# Designing a minibinder for a LytTR family regulator

The target is a LytTR family transcriptional regulator from Clostridia, possibly just one domain of it.

Target sequence: MSKIYGSHSDFETKLLCRDEFIKVHRSYIVNMSYIQELGSKELLTYARQKVPISRLLSGQVRDAYMQYLFVEKGMV

Starting minibinder: GLPKDLIVRREPEKGEIIFYVALEVEDRKGRKRFIHLTATLTRSKSGEQFLSMKVDDEDEEFAEAVRRLKREVRRFIESLLQ

Every structure and outcome here is a computed prediction, not a measurement.

## The target's N-terminal loop and the surfaces beyond it

Is binding preserved with D5E+F50H+L81R in the binder? No, it is predicted to fall sharply, and the variant has no reliable pose. Originally, the binder's F50 rests on target M1 and K3, and its L81 on target I4, G6 and H8. More polar replacements may suit these spots poorly.

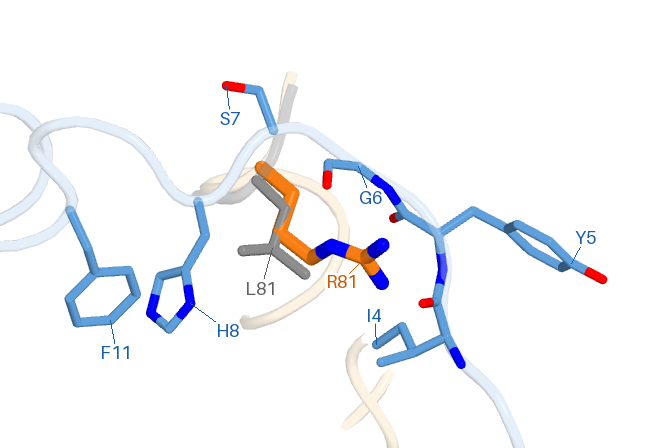
L81R overlaid on the earlier pose near target I4, G6 and H8, with the old side chain gray, the new orange and the target blue. These views use one predicted model apiece and draw its polar contacts as dashes; the description keeps to bonds found in a majority of the models.

How does Q49T+L80A change binding? It erodes predicted binding, again leaving the pose uncertain. The binder's Q49 lies against target I4 and H8, and its L80 against target F11 and L15. Shorter side chains may leave gaps.

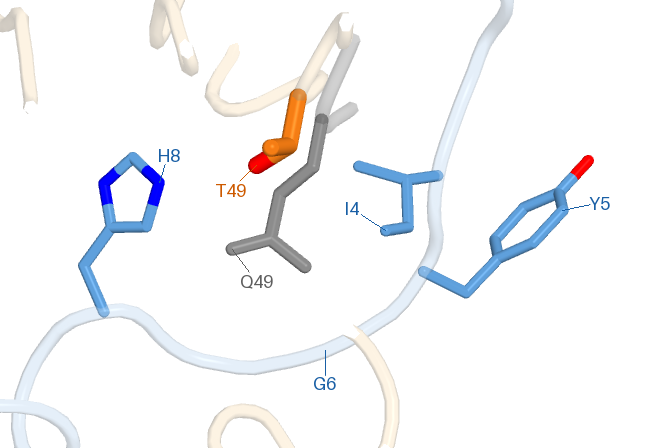
Q49T beside target I4, G6 and H8.

Which binds more strongly, A22F+R74L+Q82S or the starting design? Neither, as modelled. The binder's F22 gains packing on target Y34, A47 and Q49, while its L74 gives up arginine's hydrogen bonds to target S2 and K3. These may cancel, and the starting design stays.

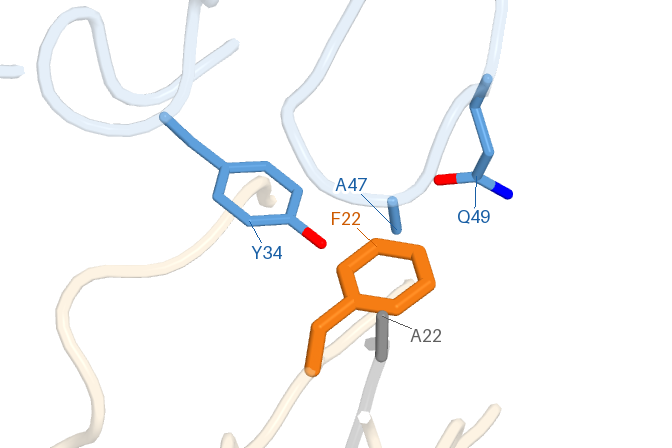
A22F beside target Y34, A47 and Q49.

## The binder's strands and helix

Is binding preserved with R10L+F34Y+R43E? Preserved and greatly improved, the prediction says, so all three carry forward. The binder's R10 forms a salt bridge with target E12 but sits near the positive target K23. Leucine removes that likely repulsion and packs on target E12 and S27. The binder's E43 adds a hydrogen bond to target H8, while its Y34 keeps the old packing. This round cannot separate their contributions.

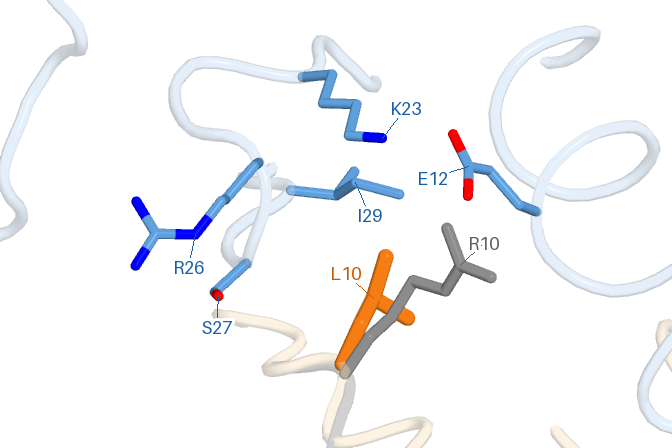
R10L among target E12, K23 and S27.

What does F19Y+L51D+Q82R do to binding? It severely erodes predicted binding, and no dependable pose emerges. The binder's F19 normally touches target F11, and its L51 covers target I4 while pairing backbones with target S2. Putting a charge against isoleucine is a plausible cost.

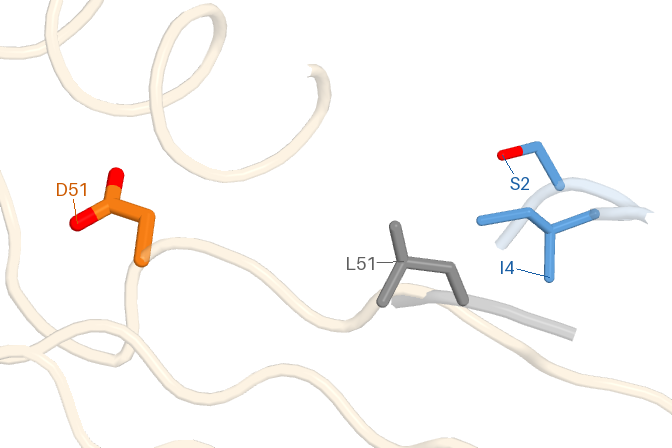
L51D overlaid on the earlier pose beside target S2 and I4.

Which ranks higher, L6F+L10Y+Y34F or the best design so far? The existing design is predicted to bind more strongly. The binder's residues 6 and 34 keep their contacts, and its Y10 adds hydrogen bonds to target E12, K23 and R26. The contacts leave the loss unexplained.

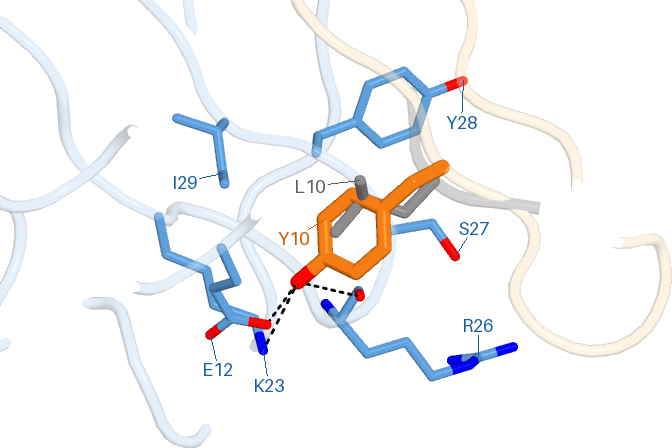
L10Y among target E12, K23, R26 and S27.

Does binding hold up with K4R+L10K+S52I? No, the prediction is weaker. The binder's R4 adds a backbone hydrogen bond to target S33, and its I52 still touches target M1. Its K10 recreates arginine's arrangement, attracted to target E12 but close to target K23, which may be a poor bargain.

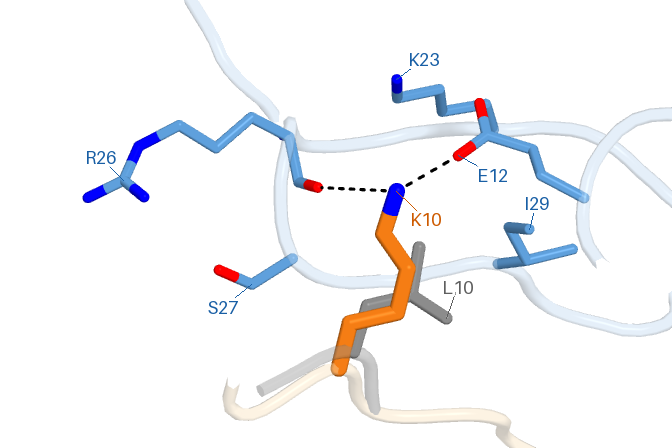
L10K near target E12 and K23.

How does F76Y+L81Q affect binding? It lowers the expected strength. On the binder's helix, residue 76 trades target R18 and F21 for L15, and residue 81 trades target I4 and G6 for F11. Both become more polar, which may suit these largely nonpolar contacts less well.

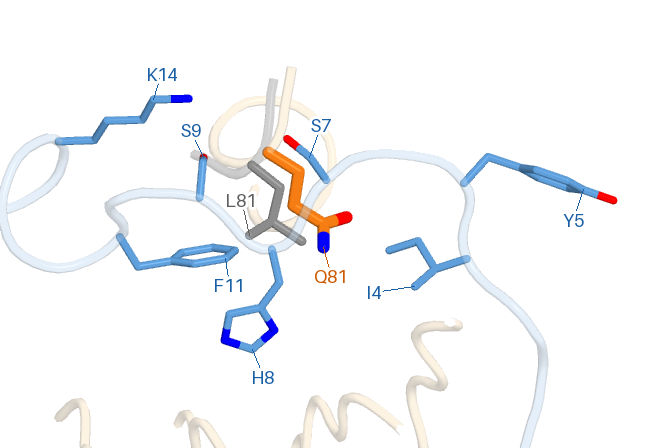
L81Q near target I4, H8 and F11.

Which binds better, H36Q+R74Q+Q82E or the best design so far? The existing design comes out ahead in the prediction. The binder's Q36 swaps packing on target Q49 for a hydrogen bond, and its E82 keeps a backbone bond to target K14. Its Q74 loses the bonds to target S2 and K3, but so did leucine without a net penalty, so the cause is unclear.

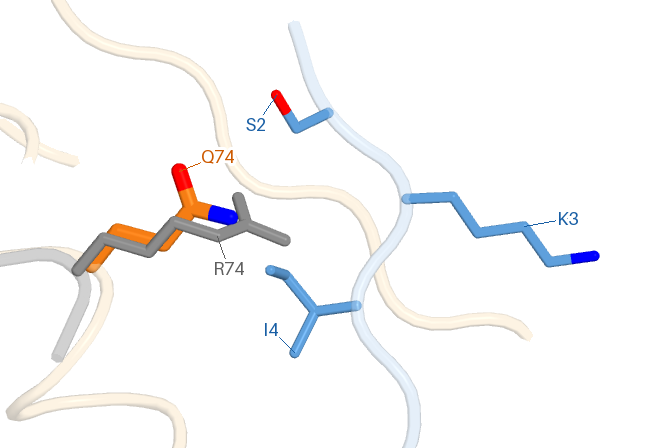
R74Q beside target S2, K3 and I4.

Is binding preserved with G15S+F76L+L81F? Yes, predicted binding is essentially unchanged, and nothing carries forward. The binder's L76 loses hold of target R18 and F21, while its F81 spreads over target I4, G6, H8 and F11. Its S15 adds a backbone bond to target H8. Gains may offset the loss.

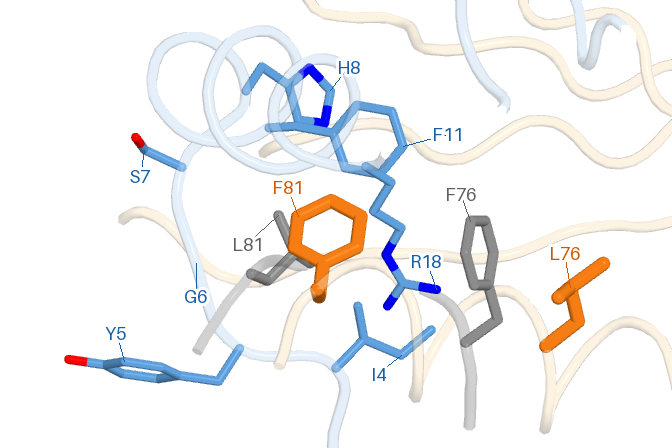
L81F and F76L with target I4, H8, F11 and R18.

## Around the binder's first strand

How does D5E+A22P+I77K change binding? It cuts predicted binding sharply. The binder's residue 5 still touches target Y34, P22 now meets target A47, and K77 loses a faint contact with target I4. Those shifts are small, so damage to the binder's fold is a possibility, since proline removes a backbone hydrogen-bond donor from a strand.

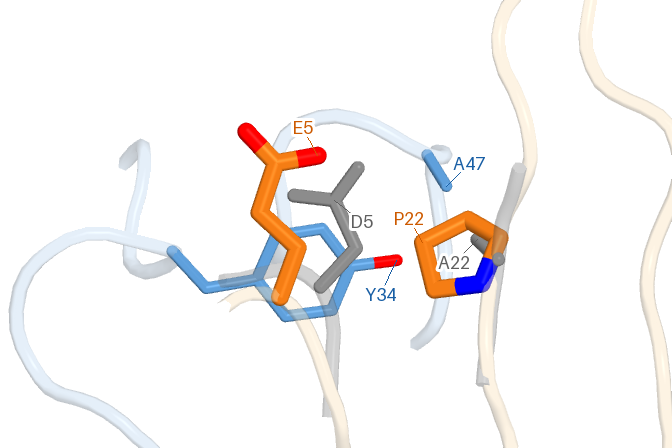
D5E and A22P near target Y34 and A47.

Which is stronger, D5E+A65E or the best design so far? They look equivalent in the model, so the design stays unchanged. The binder's E5 rests on target Y34 as aspartate does, and its residue 65 has no lasting target contact. That points to A22P or I77K for the previous round's drop.

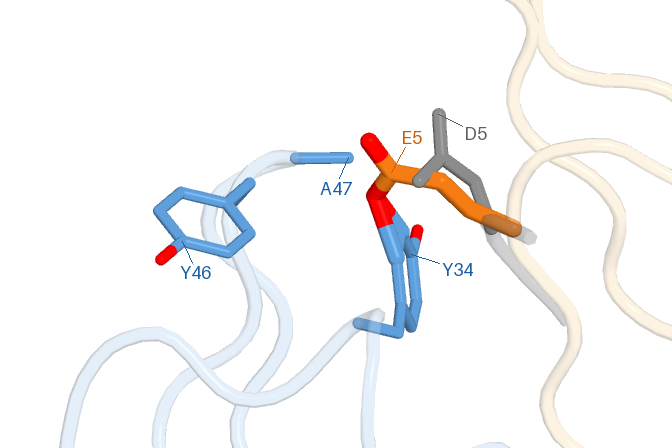
D5E beside target Y34, Y46 and A47.

Does binding survive L2D+K4L+V8L? It is predicted to weaken greatly. The binder's D2 loses a light touch on target R18, and its L4 keeps the backbone bond to target N31. Its residue 8 extends from target L15 onto F11 and I29. Crowding is possible, but the contacts show no clear cause.

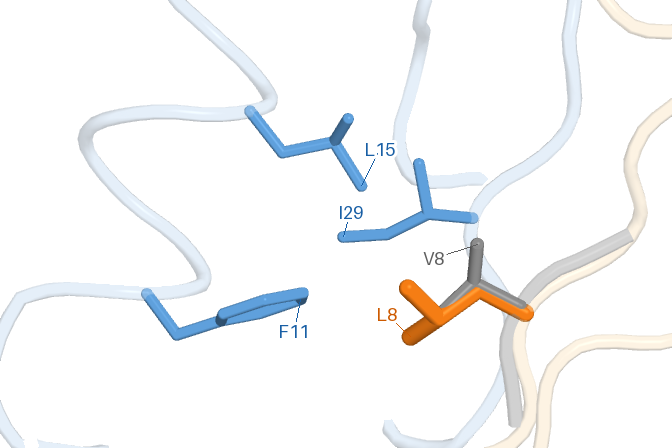
V8L against target F11, L15 and I29.

What does G1H+K4F do to binding? It boosts predicted binding, and this becomes the best design so far. The binder's H1 only grazes target R18 and E20, but residue 4 moves its backbone bond from target N31 to Y34. The binder's L2 now also bonds to target Y34 and lies on target F21. The pair seems to seat the binder's N-terminus better.

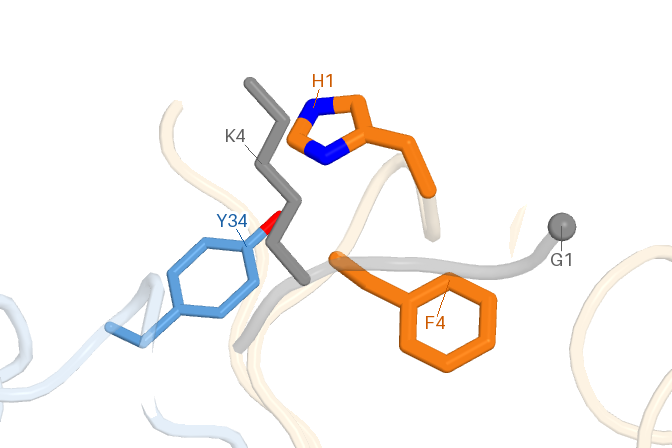
K4F and G1H with target Y34, the old binder overlaid on the new pose.

## Across the binder's sheet

Which binds more strongly, Y34F+E43R or the best design so far? Neither is predicted to lead, and the binder keeps Y34 and E43. Reverting them removes hydrogen bonds to target H8 and the backbone of target Y46, but retains the packing. This suggests R10L supplied most of the fourth round's gain.

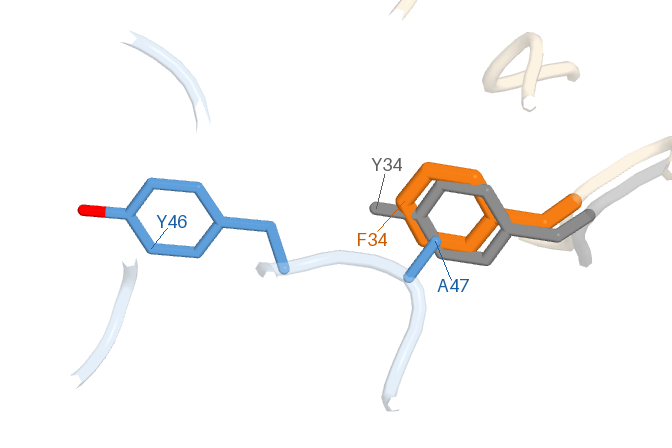
Y34F beside target Y46 and A47.

Is binding preserved with L2A+Y20K+L41E? No, the modelled loss is large. The binder's A2 still touches target F21 but swaps its backbone bond from target Y34 to E20, and its K20 remains barely in contact. Its E41 presses a charge against the hydrophobic target I4 and F11, a likely cost.

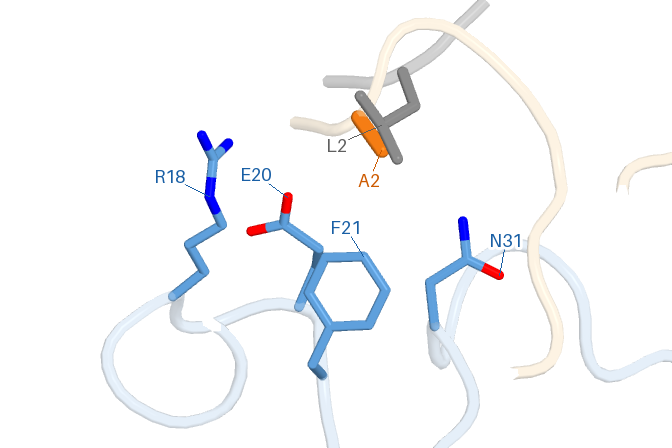
L2A near target E20 and F21.

How does D5L+R9M+Q49F change binding? It strongly erodes predicted binding. The binder's L5 and M9 keep their partners, target Y34 and Y28. Its F49 stays on target I4 but leaves H8 for G6 and S7, and its residues 2 and 4 lose their backbone bonds to target Y34. The ring may be too bulky, though any of the three could contribute.

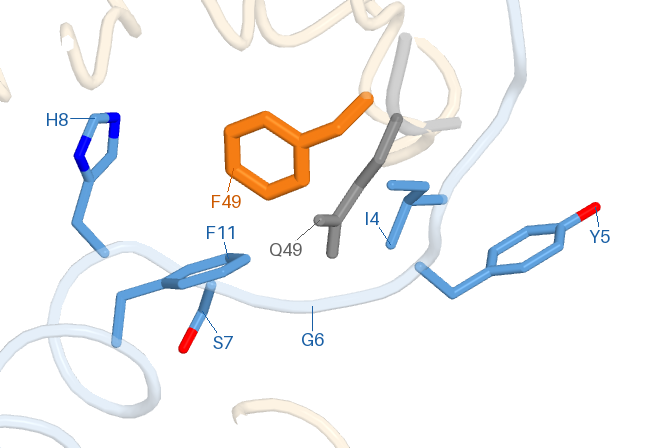
Q49F beside target I4, G6, S7 and H8.

Which ranks higher, D5E+H36F+Q49L or the best design so far? The variant is predicted to bind more strongly, and all three substitutions stay. The binder's L49 keeps glutamine's contacts with target I4 and H8 using a nonpolar side chain. Its F36 covers target A47 as well as Q49, and its E5 hydrogen-bonds to target T45 and the A47 backbone. D5E looked neutral earlier, so the other two, or the combination, probably matter more.

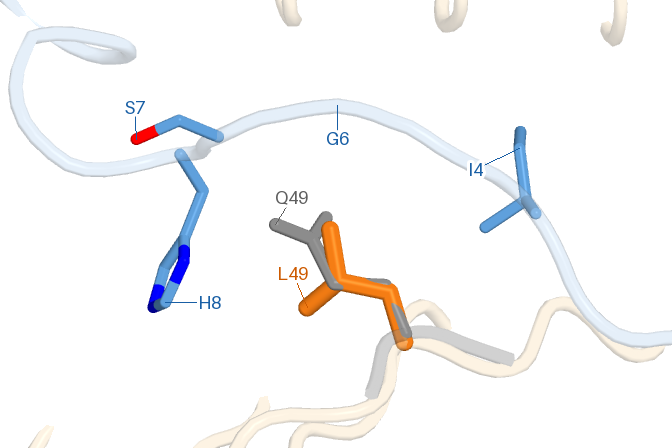
Q49L beside target I4 and H8.

## What this target wants

That last variant is the best overall, with a confidently modelled interface and far stronger predicted binding than the start.

Final minibinder: HLPFELIVRLEPEKGEIIFYVALEVEDRKGRKRYIFLTATLTESKSGELFLSMKVDDEDEEFAEAVRRLKREVRRFIESLLQ

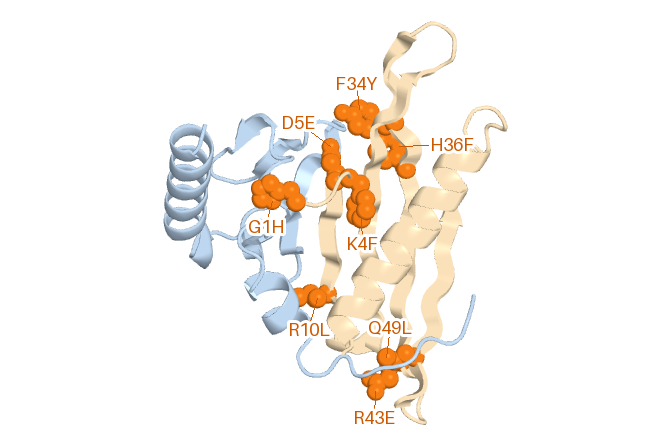
The whole complex, with the target pale blue, the binder pale orange and side chains that differ from the start as orange spheres.

The predictions favor a binder that pairs backbones in two places: its residues 6, 8 and 10 with target N31, I29 and S27, and its residues 49 and 51 with target I4 and S2.

Around that frame, they favor mostly nonpolar side chains. The binder's L49, L51 and L81 cover target I4, with phenylalanine apparently tolerated at 81. Its V8, F19 and L80 meet target F11, its L2 and L6 meet target F21, and an aromatic pair at 34 and 36 covers the target's Y46 to Q49 stretch. Leucine at binder position 10, near the opposite charges of target E12 and K23, fares better than arginine, lysine or tyrosine. The binder's H1 with F4 appears to help settle its N-terminus.

The predictions argue against charged or polar residues at binder positions 41, 51 and 81, threonine or phenylalanine at 49, and proline at 22. All were tried alongside other substitutions, so each warning is an inference. Extra hydrogen bonds alone are no guarantee of stronger predicted binding.